Mutating a helical minibinder against a plant ubiquitin-like protein

The target is a ubiquitin-like domain-containing protein from Rhamnella rubrinervis, and the sequence used here may be a single domain of it: MEVPGPASFLQEKQKIKEIANVEEDRNPVLQPRDPKVSIVAKSSNREDEPINVRETQSAAHLRNKISRRWGIFPPSKITLTRLFHAMEDDHLLSDYYVCEGAEVNVVVHVSPR

The site comprises the target's N-terminal tail, the helix after it, where hydrophobic and charged side chains mix, and an aromatic-rich patch later in the chain. The starting binder has 86 residues and meets this surface mainly with its first and third helices: SARRRRLRTLNESMARVKSIYRTKRSIVRATNASASIKRMLRKLKRDVAKGERAFNKTRSLRYKAIIILMLLDESEELAEAIRAAQ

Co-folded model of the target and the binder:
């Protein structure tokens, strides 16, 4: 019983990346620099809000930005989700494939009462 | 037909993600793996389940591909941890 090796993961990811690139707008989305992108913060009880970020910023940076903009304190009440991953503070936004137009779901943890 | 071919590839990759998870689960159970590795395996289990639901819900091949890439990255991280603990 064997775990797939690094080359197997690389080959699979390259194949899937080709599909992602073909299905995306032909506009350049991969820039050699740290591009500023506009993401959409989504929540169940607020209007969608565009927020400017850079892919090299941390998930903590984004969480704190939303905390300040929405007046939700402390920031630890906020969980950010990209697709199905709860975003971890010490990871970059690029680790969660955050790009122009990416939707980030904002879950606010409030106690009853 | 190229779109159908790409969808088939994505479906096969989702199935492969699930198969790889089951293989890692078996290895972790057989090898008395560390608490850290077991924690990573539980997280991967949850994320594969969530990812599959999102994968099935979206019509966008791009988003299906992104879901697969995120699951593969997480799966690779666990594979490296298991290998390092030999």
């Amino acid at each position: 019983m064997e775990v797939p090796g690094p080359a197997s993961f690389l080959q699979e990811k390259q194949k899937i990346k080709e599909i992602a690139n073909v299905e995306e707008d032909r506009n350049p989305v991969l820039q050699p620099r740290d591009p500023k992108v506009s993401i959409v913060a989504k929540s169940s009880n607020r209007e969608d809000e565009p927020i400017n970020v850079r892919e090299t910023q941390s998930a903590a940076h984004l969480r704190n930005k939303i905390s300040r903009r929405w007046g939700i304190f402390p920031p630890s009440k906020i969980t950010l989700t990209r697709l199905f991953h709860a975003m971890e503070d010490d990871h970059l936004l690029s680790d969660y494939y955050v790009c122009e137009g990416a939707e980030v779901n904002v879950v606010v943890h409030v106690s009853p009462r | 037909s190229a779109r159908r071919r790409r969808l088939r590839t994505l479906n096969e990759s989702m199935a492969r993600v699930k198969s790889i998870y089951r293989t890692k689960r078996s290895i972790v159970r057989a090898t008395n793996a560390s608490a850290s590795i077991k924690r990573m395996l539980r997280k991967l289990k949850r994320d594969v389940a969530k990812g599959e639901r999102a994968f099935n819900k979206t019509r966008s091949l791009r988003y299906k591909a992104i879901i697969i890439l995120m699951l593969l990255d997480e799966s690779e991280e666990l594979a490296e941890a298991i290998r390092a603990a030999q």

All structures and outcomes described here are computed predictions, not laboratory measurements. Each variant is made from the best design so far, called the reference, and compared with it.

The first variant changes Ala84 to Arg in binder helix 3, where alanine has no steady contact with the target. It ranks about level with the start. Arginine finds no lasting partner either, and the mutation is not kept.

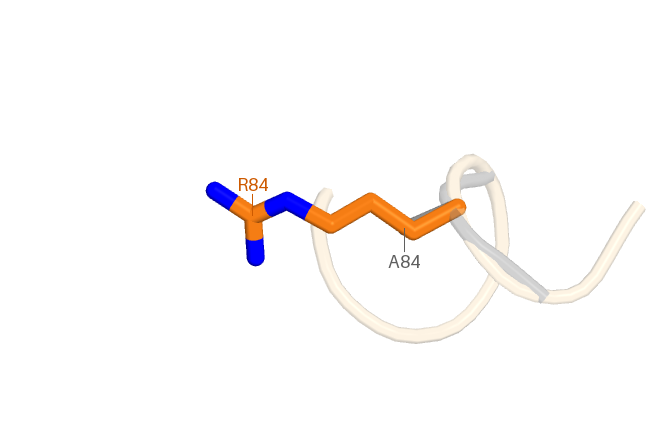
Ala84 to Arg, with the old binder overlaid on the new pose and no target residue near enough to draw; close-ups show the old side chain in gray, the new in orange and target residues in blue. The close-ups each come from a single predicted structure, whose polar contacts are dashed; some don't hold up in repeat predictions, and the text doesn't count them.

In helix 1, Arg16 to Trp replaces a side chain that only grazes target Glu12. The mutation is predicted to strengthen binding, and this variant becomes the reference. Tryptophan lies against target Pro4, Ser8, Phe9 and Glu12, while binder Ile20 gains target Phe9 and binder Ile27 loses target Val3. The broad ring probably covers surface that arginine leaves exposed.

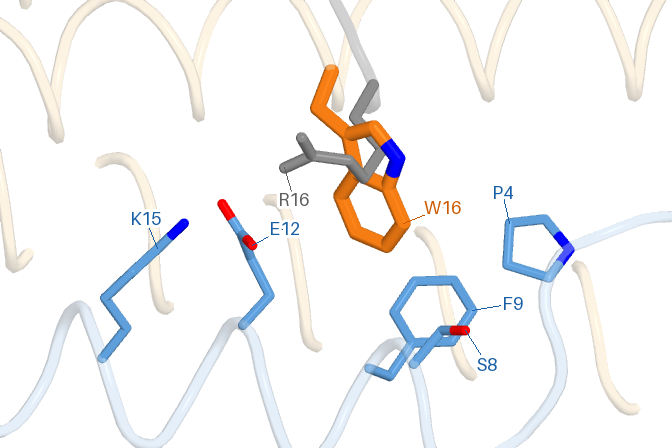
Arg16 to Trp, with target Pro4, Ser8, Phe9, Glu12 and Lys15.

Ile66 to Phe enlarges a helix 3 residue that rests on target Tyr97. The ranking is essentially unchanged, so the reference stays. The ring reaches target Ala20 and Cys99 as well as Tyr97, but the wider contact brings no clear advantage here.

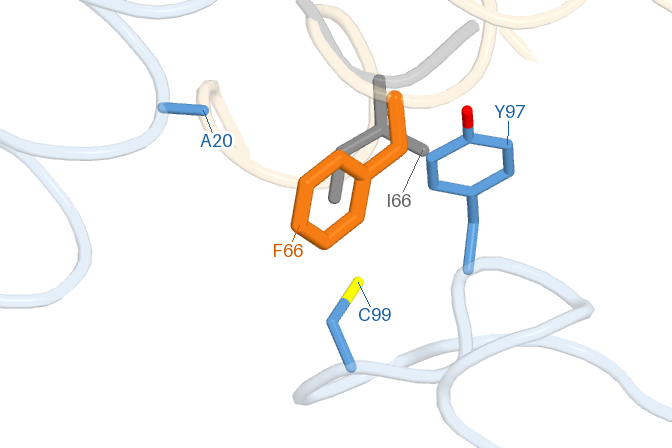
Ile66 to Phe, with target Ala20, Tyr97 and Cys99.

Leu69 to Lys alters a helix 3 residue nestled against target Lys13, Ile16 and Lys17. The calculation disfavors it. No reliable bound arrangement emerges, so its contacts are unknown, but a positive charge beside these lysines, in place of hydrophobic packing, is a likely liability.

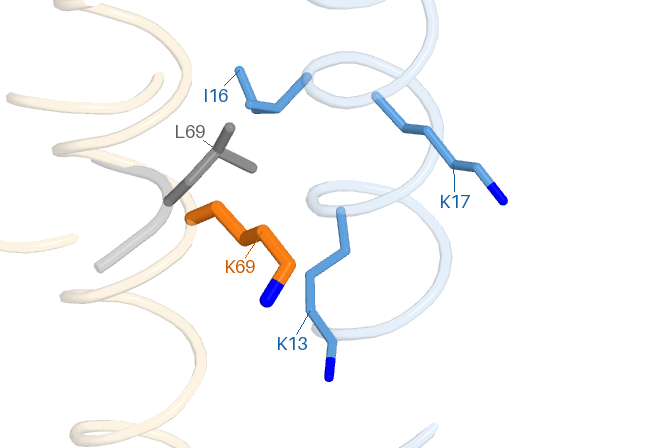
Leu69 to Lys, with target Lys13, Ile16 and Lys17.

Ser13 to Arg, in helix 1, replaces a serine that hydrogen-bonds to target Glu12 and touches target Ile16. This variant ranks far lower and cannot be placed on the target with confidence. Although arginine could in principle pair with glutamate, it is probably too large for this space.

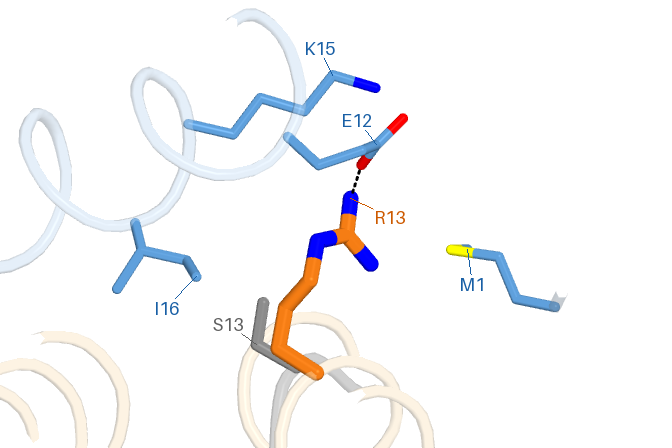
Ser13 to Arg, with target Met1, Glu12, Lys15 and Ile16.

Ser75 to Met lengthens a helix 3 side chain that sits against target Phe9. It is predicted to weaken binding. Methionine still touches that ring, but binder Trp16, Ile20 and Lys24 lose target Pro4, Phe9 and Val3, respectively. The extra bulk may nudge helix 1 away from the target's N-terminal end.

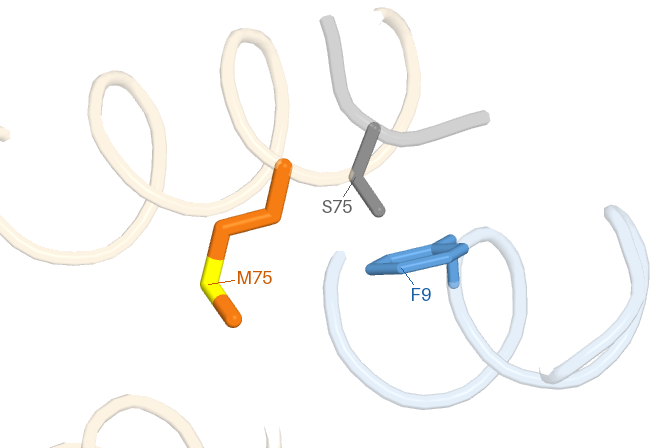
Ser75 to Met, with target Phe9.

The next variant combines Ala54 to Gly and Lys57 to Gln, in helix 2, with Ile66 to Phe. In the reference, the alanine brushes target Leu83, the lysine lies near the like charge of target Lys42, and the isoleucine meets target Tyr97. The calculation neither favors nor disfavors the set, and it is not kept. Neither new helix 2 residue holds a steady contact, while phenylalanine touches target Tyr97 and Cys99. The individual effects may be small or may cancel.

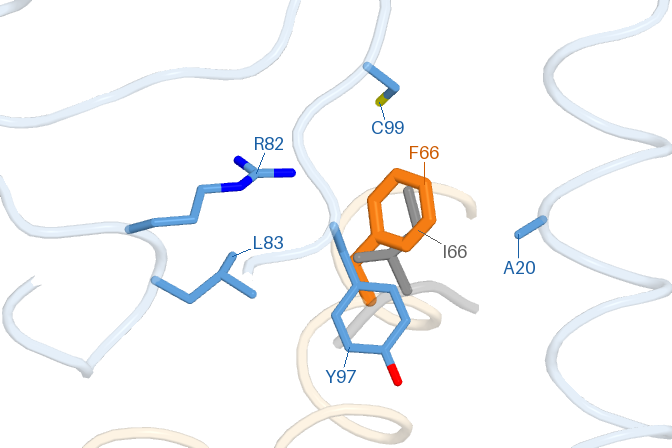
Ile66 to Phe in the combined variant, with target Ala20, Arg82, Leu83, Tyr97 and Cys99.

Glu76 to Asp shortens a helix 3 residue that leans on target Phe9 and forms a salt bridge with target Lys13. The variant ranks lower. Aspartate retains both interactions, so the contacts do not explain the result; perhaps the shorter chain makes them with poorer geometry.

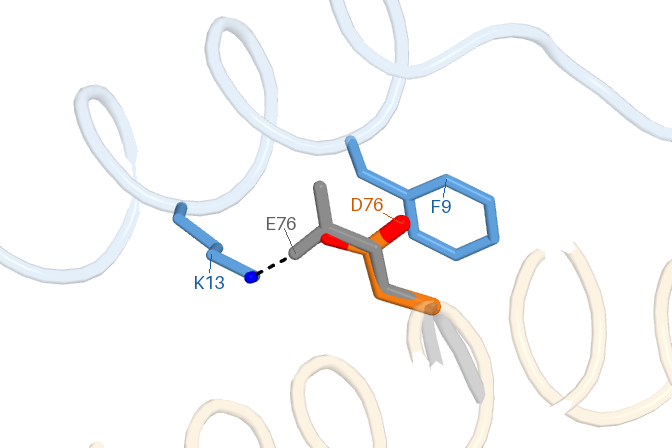
Glu76 to Asp, with the old binder overlaid on the new pose beside target Phe9 and Lys13.

Leu71 to Ala trims a helix 3 side chain in contact with target Phe84. Predicted binding is about the same, and the reference keeps leucine. Alanine loses the contact, but binder Lys50 now meets that ring, which may compensate.

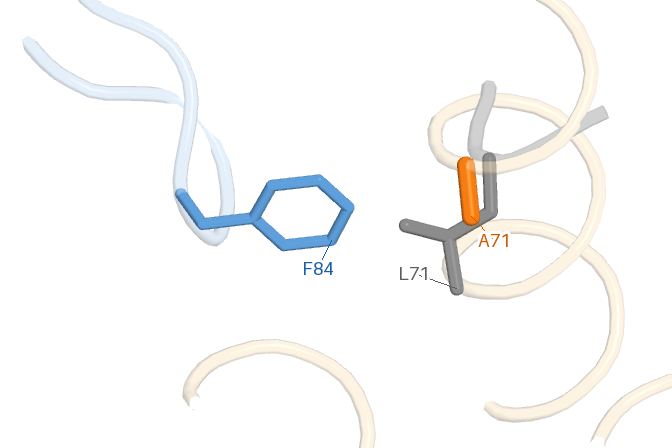
Leu71 to Ala, with target Phe84.

Glu76 to Ile returns to the glutamate that engages target Phe9 and Lys13. This mutation is disfavored by the calculation, and the bound structure is uncertain. Isoleucine cannot form the salt bridge. Taken with the aspartate result, this suggests that both charge and reach matter here.

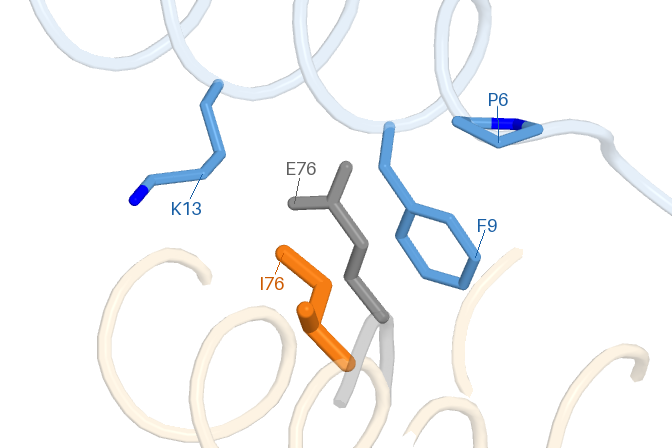
Glu76 to Ile, with target Pro6, Phe9 and Lys13.

Early in helix 3, Leu61 to Tyr replaces a residue lying against target Glu23. The ranking hardly moves, and leucine stays. Tyrosine touches the same glutamate without adding a partner, while binder Ile27 loses target Met1.

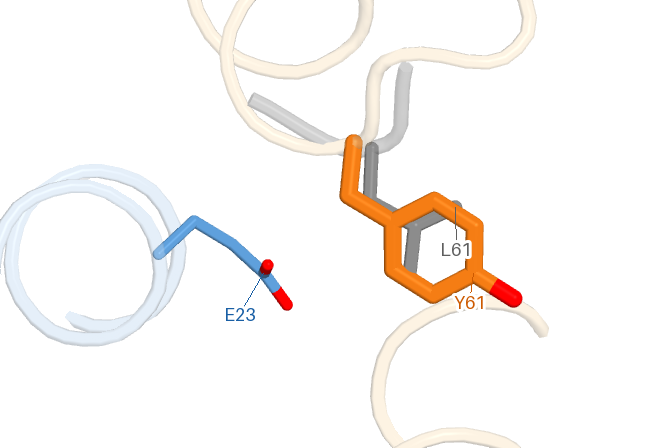
Leu61 to Tyr, with target Glu23.

Ala54 to Lys puts a long, charged side chain where helix 2 just skims target Leu83. The calculation favors it, and it joins Trp16 in the reference. Lysine itself still makes only glancing contact, but binder Asp73 now packs against target Tyr97, and binder Glu74 against target His85. The benefit may be indirect, as the lysine's own contacts do not account for it.

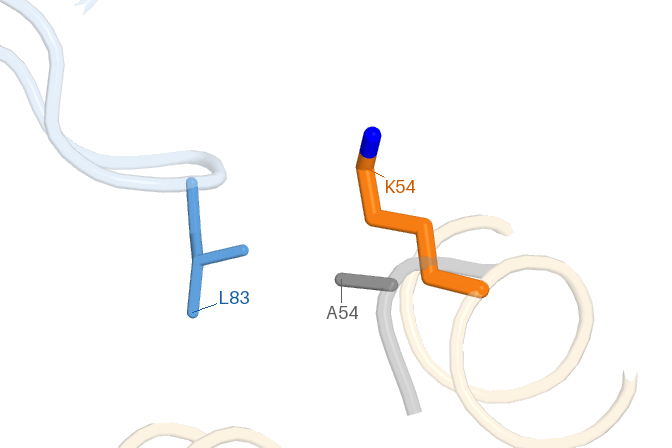
Ala54 to Lys, with target Leu83.

Another variant brings together Thr9 to Ile in helix 1 with Tyr63 to Asp and Ala81 to Arg in helix 3. The threonine contacts target Lys15 and Ile19, the tyrosine contacts target Leu83, and the alanine has no steady partner. This variant ranks far higher, and all three mutations enter the reference.

Their partners are unchanged, but binder Ile66 gains target Leu83, and binder Ile67 gains target Leu83 and Phe84. Binder Arg62 and Glu74 lose their packing against target Glu24 and His85, respectively. Isoleucine may suit the hydrophobic target Ile19 better than threonine does, and removing the tyrosine may let helix 3 settle closer, but no single mutation can be given the credit.

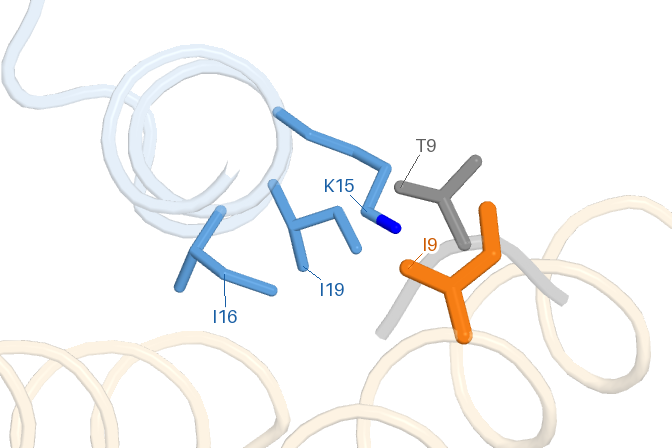
Thr9 to Ile, with target Lys15, Ile16 and Ile19.

Leu69 to Ile, Ser75 to Val and Glu80 to Lys come together in helix 3. The leucine touches target Lys13, Ile16, Lys17 and Tyr97, the serine touches target Phe9, and the glutamate has no lasting contact. The combination is predicted to weaken binding. Isoleucine loses target Lys13, valine keeps target Phe9, and the new lysine stays unengaged. Helix 1 also gives up contacts with target Met1 and Val3. Side chains that branch near the backbone may fit poorly here, though the mutations' effects cannot be separated.

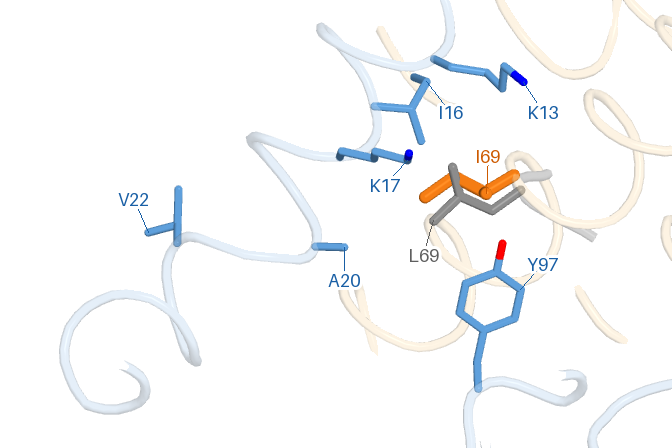
Leu69 to Ile, with target Lys13, Ile16, Lys17 and Tyr97 among the residues drawn.

Ile66 to Phe is now made in the current reference, where the isoleucine touches target Leu83 and Tyr97. It ranks higher and is carried forward. The ring meets target Ala20, Tyr97 and Cys99, and binder Arg62 gains a salt bridge with target Glu24. Binder Arg83 exchanges a hydrogen bond to the backbone of target Pro4 for contact with target Val3. The ring has the same partners as in the earlier, neutral single mutation, so its value probably depends on the mutations adopted since.

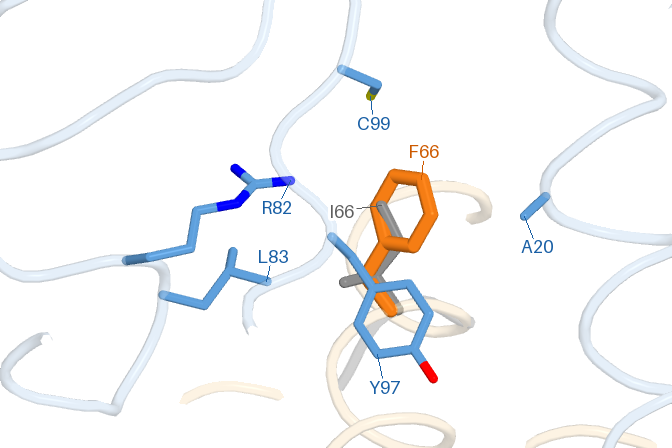
Ile66 to Phe, with target Ala20, Arg82, Leu83, Tyr97 and Cys99.

Ser13 to Ala, Ile20 to Leu and Phe66 to Tyr are tried together. In helix 1, the serine engages target Glu12 and Ile16, and the isoleucine target Pro4 and Phe9; the phenylalanine has the partners just described. The calculation disfavors this variant. Alanine cannot make the hydrogen bond, leucine only grazes target Phe9, and tyrosine keeps the ring's contacts. Other helix 1 contacts with target Glu2, Val3 and Ser8 disappear. The losses point toward helix 1, but a cost from the tyrosine hydroxyl cannot be excluded.

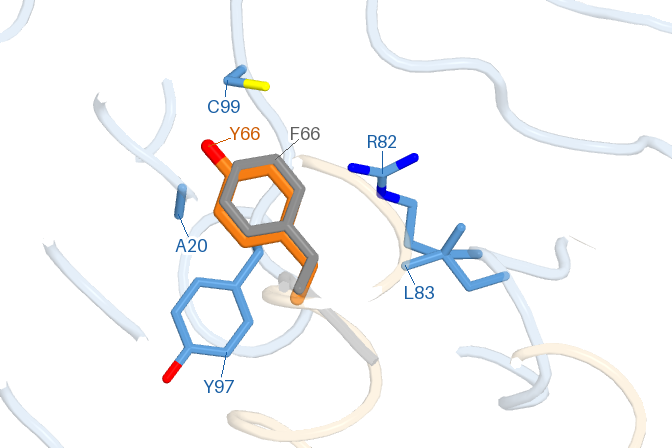
Phe66 to Tyr, with target Ala20, Arg82, Leu83, Tyr97 and Cys99.

Thr23 to Leu changes a helix 1 residue in light contact with target Met1, Glu2 and Val3. It ranks on a par with the reference and is not adopted. Leucine settles against target Met1 and binder Arg83 regains its hydrogen bond to target Pro4, but binder Ile20 loses target Phe9, possibly an even trade.

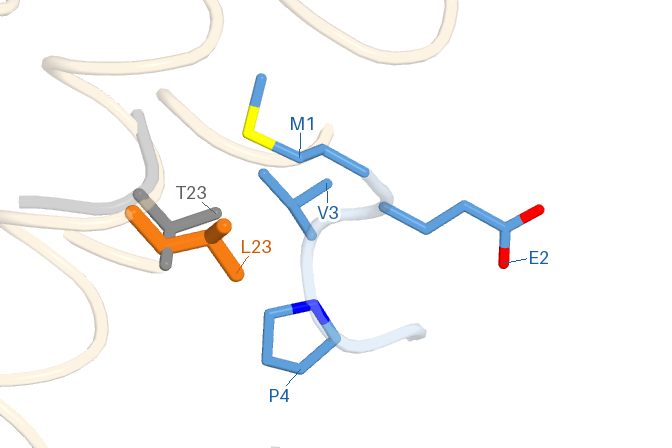
Thr23 to Leu, with target Met1, Glu2, Val3 and Pro4.

Leu69 to Phe places a ring where leucine meets target Lys13, Ile16, Lys17 and Tyr97. It is predicted to weaken binding greatly. Those partners all remain; binder Arg62 loses its salt bridge with target Glu24, while binder Ile82 and Arg83 gain contacts with the target's tail. These shifts do not readily explain so large a drop, but the lysine and isoleucine variants also fit the idea that this spot needs leucine's particular shape and hydrophobicity.

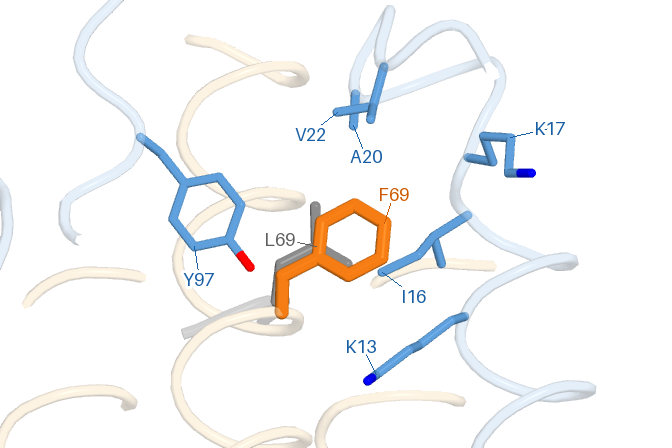
Leu69 to Phe, with target Lys13, Ile16, Lys17 and Tyr97 among the residues drawn.

The best design overall carries Thr9 to Ile, Arg16 to Trp, Ala54 to Lys, Tyr63 to Asp, Ile66 to Phe and Ala81 to Arg. It ranks far higher than the start, and its interface is predicted with confidence. Its sequence is: SARRRRLRILNESMAWVKSIYRTKRSIVRATNASASIKRMLRKLKRDVAKGERKFNKTRSLRDKAFIILMLLDESEELAERIRAAQ

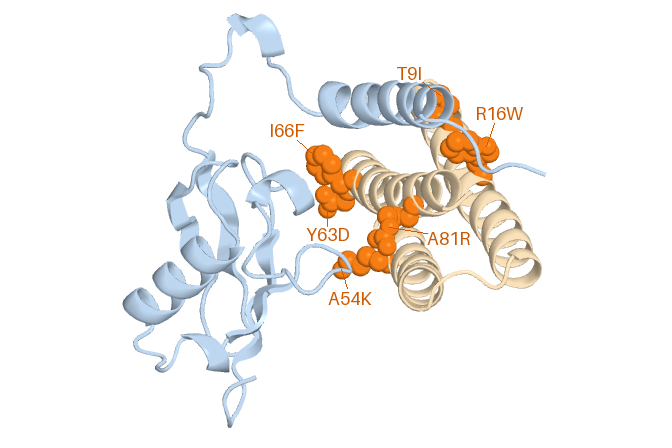
The final complex, with the target in pale blue, the binder in pale orange and side chains that differ from the start as orange spheres.

Along the target's helix, the predictions favor a closely fitted, mostly hydrophobic binder face. Binder Leu69 lies against target Ile16 and its neighboring lysines, and a large aromatic at binder position 16, supported by binder Ile20, covers target Pro4 and Phe9. Among these, the calculation prefers the small, hydrogen-bonding binder Ser13 facing target Glu12, the small binder Ser75 beside target Phe9, and the long, acidic binder Glu76 paired with target Lys13.

On the patch around target Leu83, Phe84 and Tyr97, the favored design uses the hydrophobic binder residues Phe66, Ile67 and Met70, although the phenylalanine helps only in the later background. Binder Lys54 is favored individually, and binder Ile9, Asp63 and Arg81 as a group. The mutations tried at binder positions 23, 61, 71 and 84 matter little. The predictions argue against adding bulk at binder positions 13 and 75, shortening or removing the acid at 76, and putting a positive charge or an aromatic ring at 69.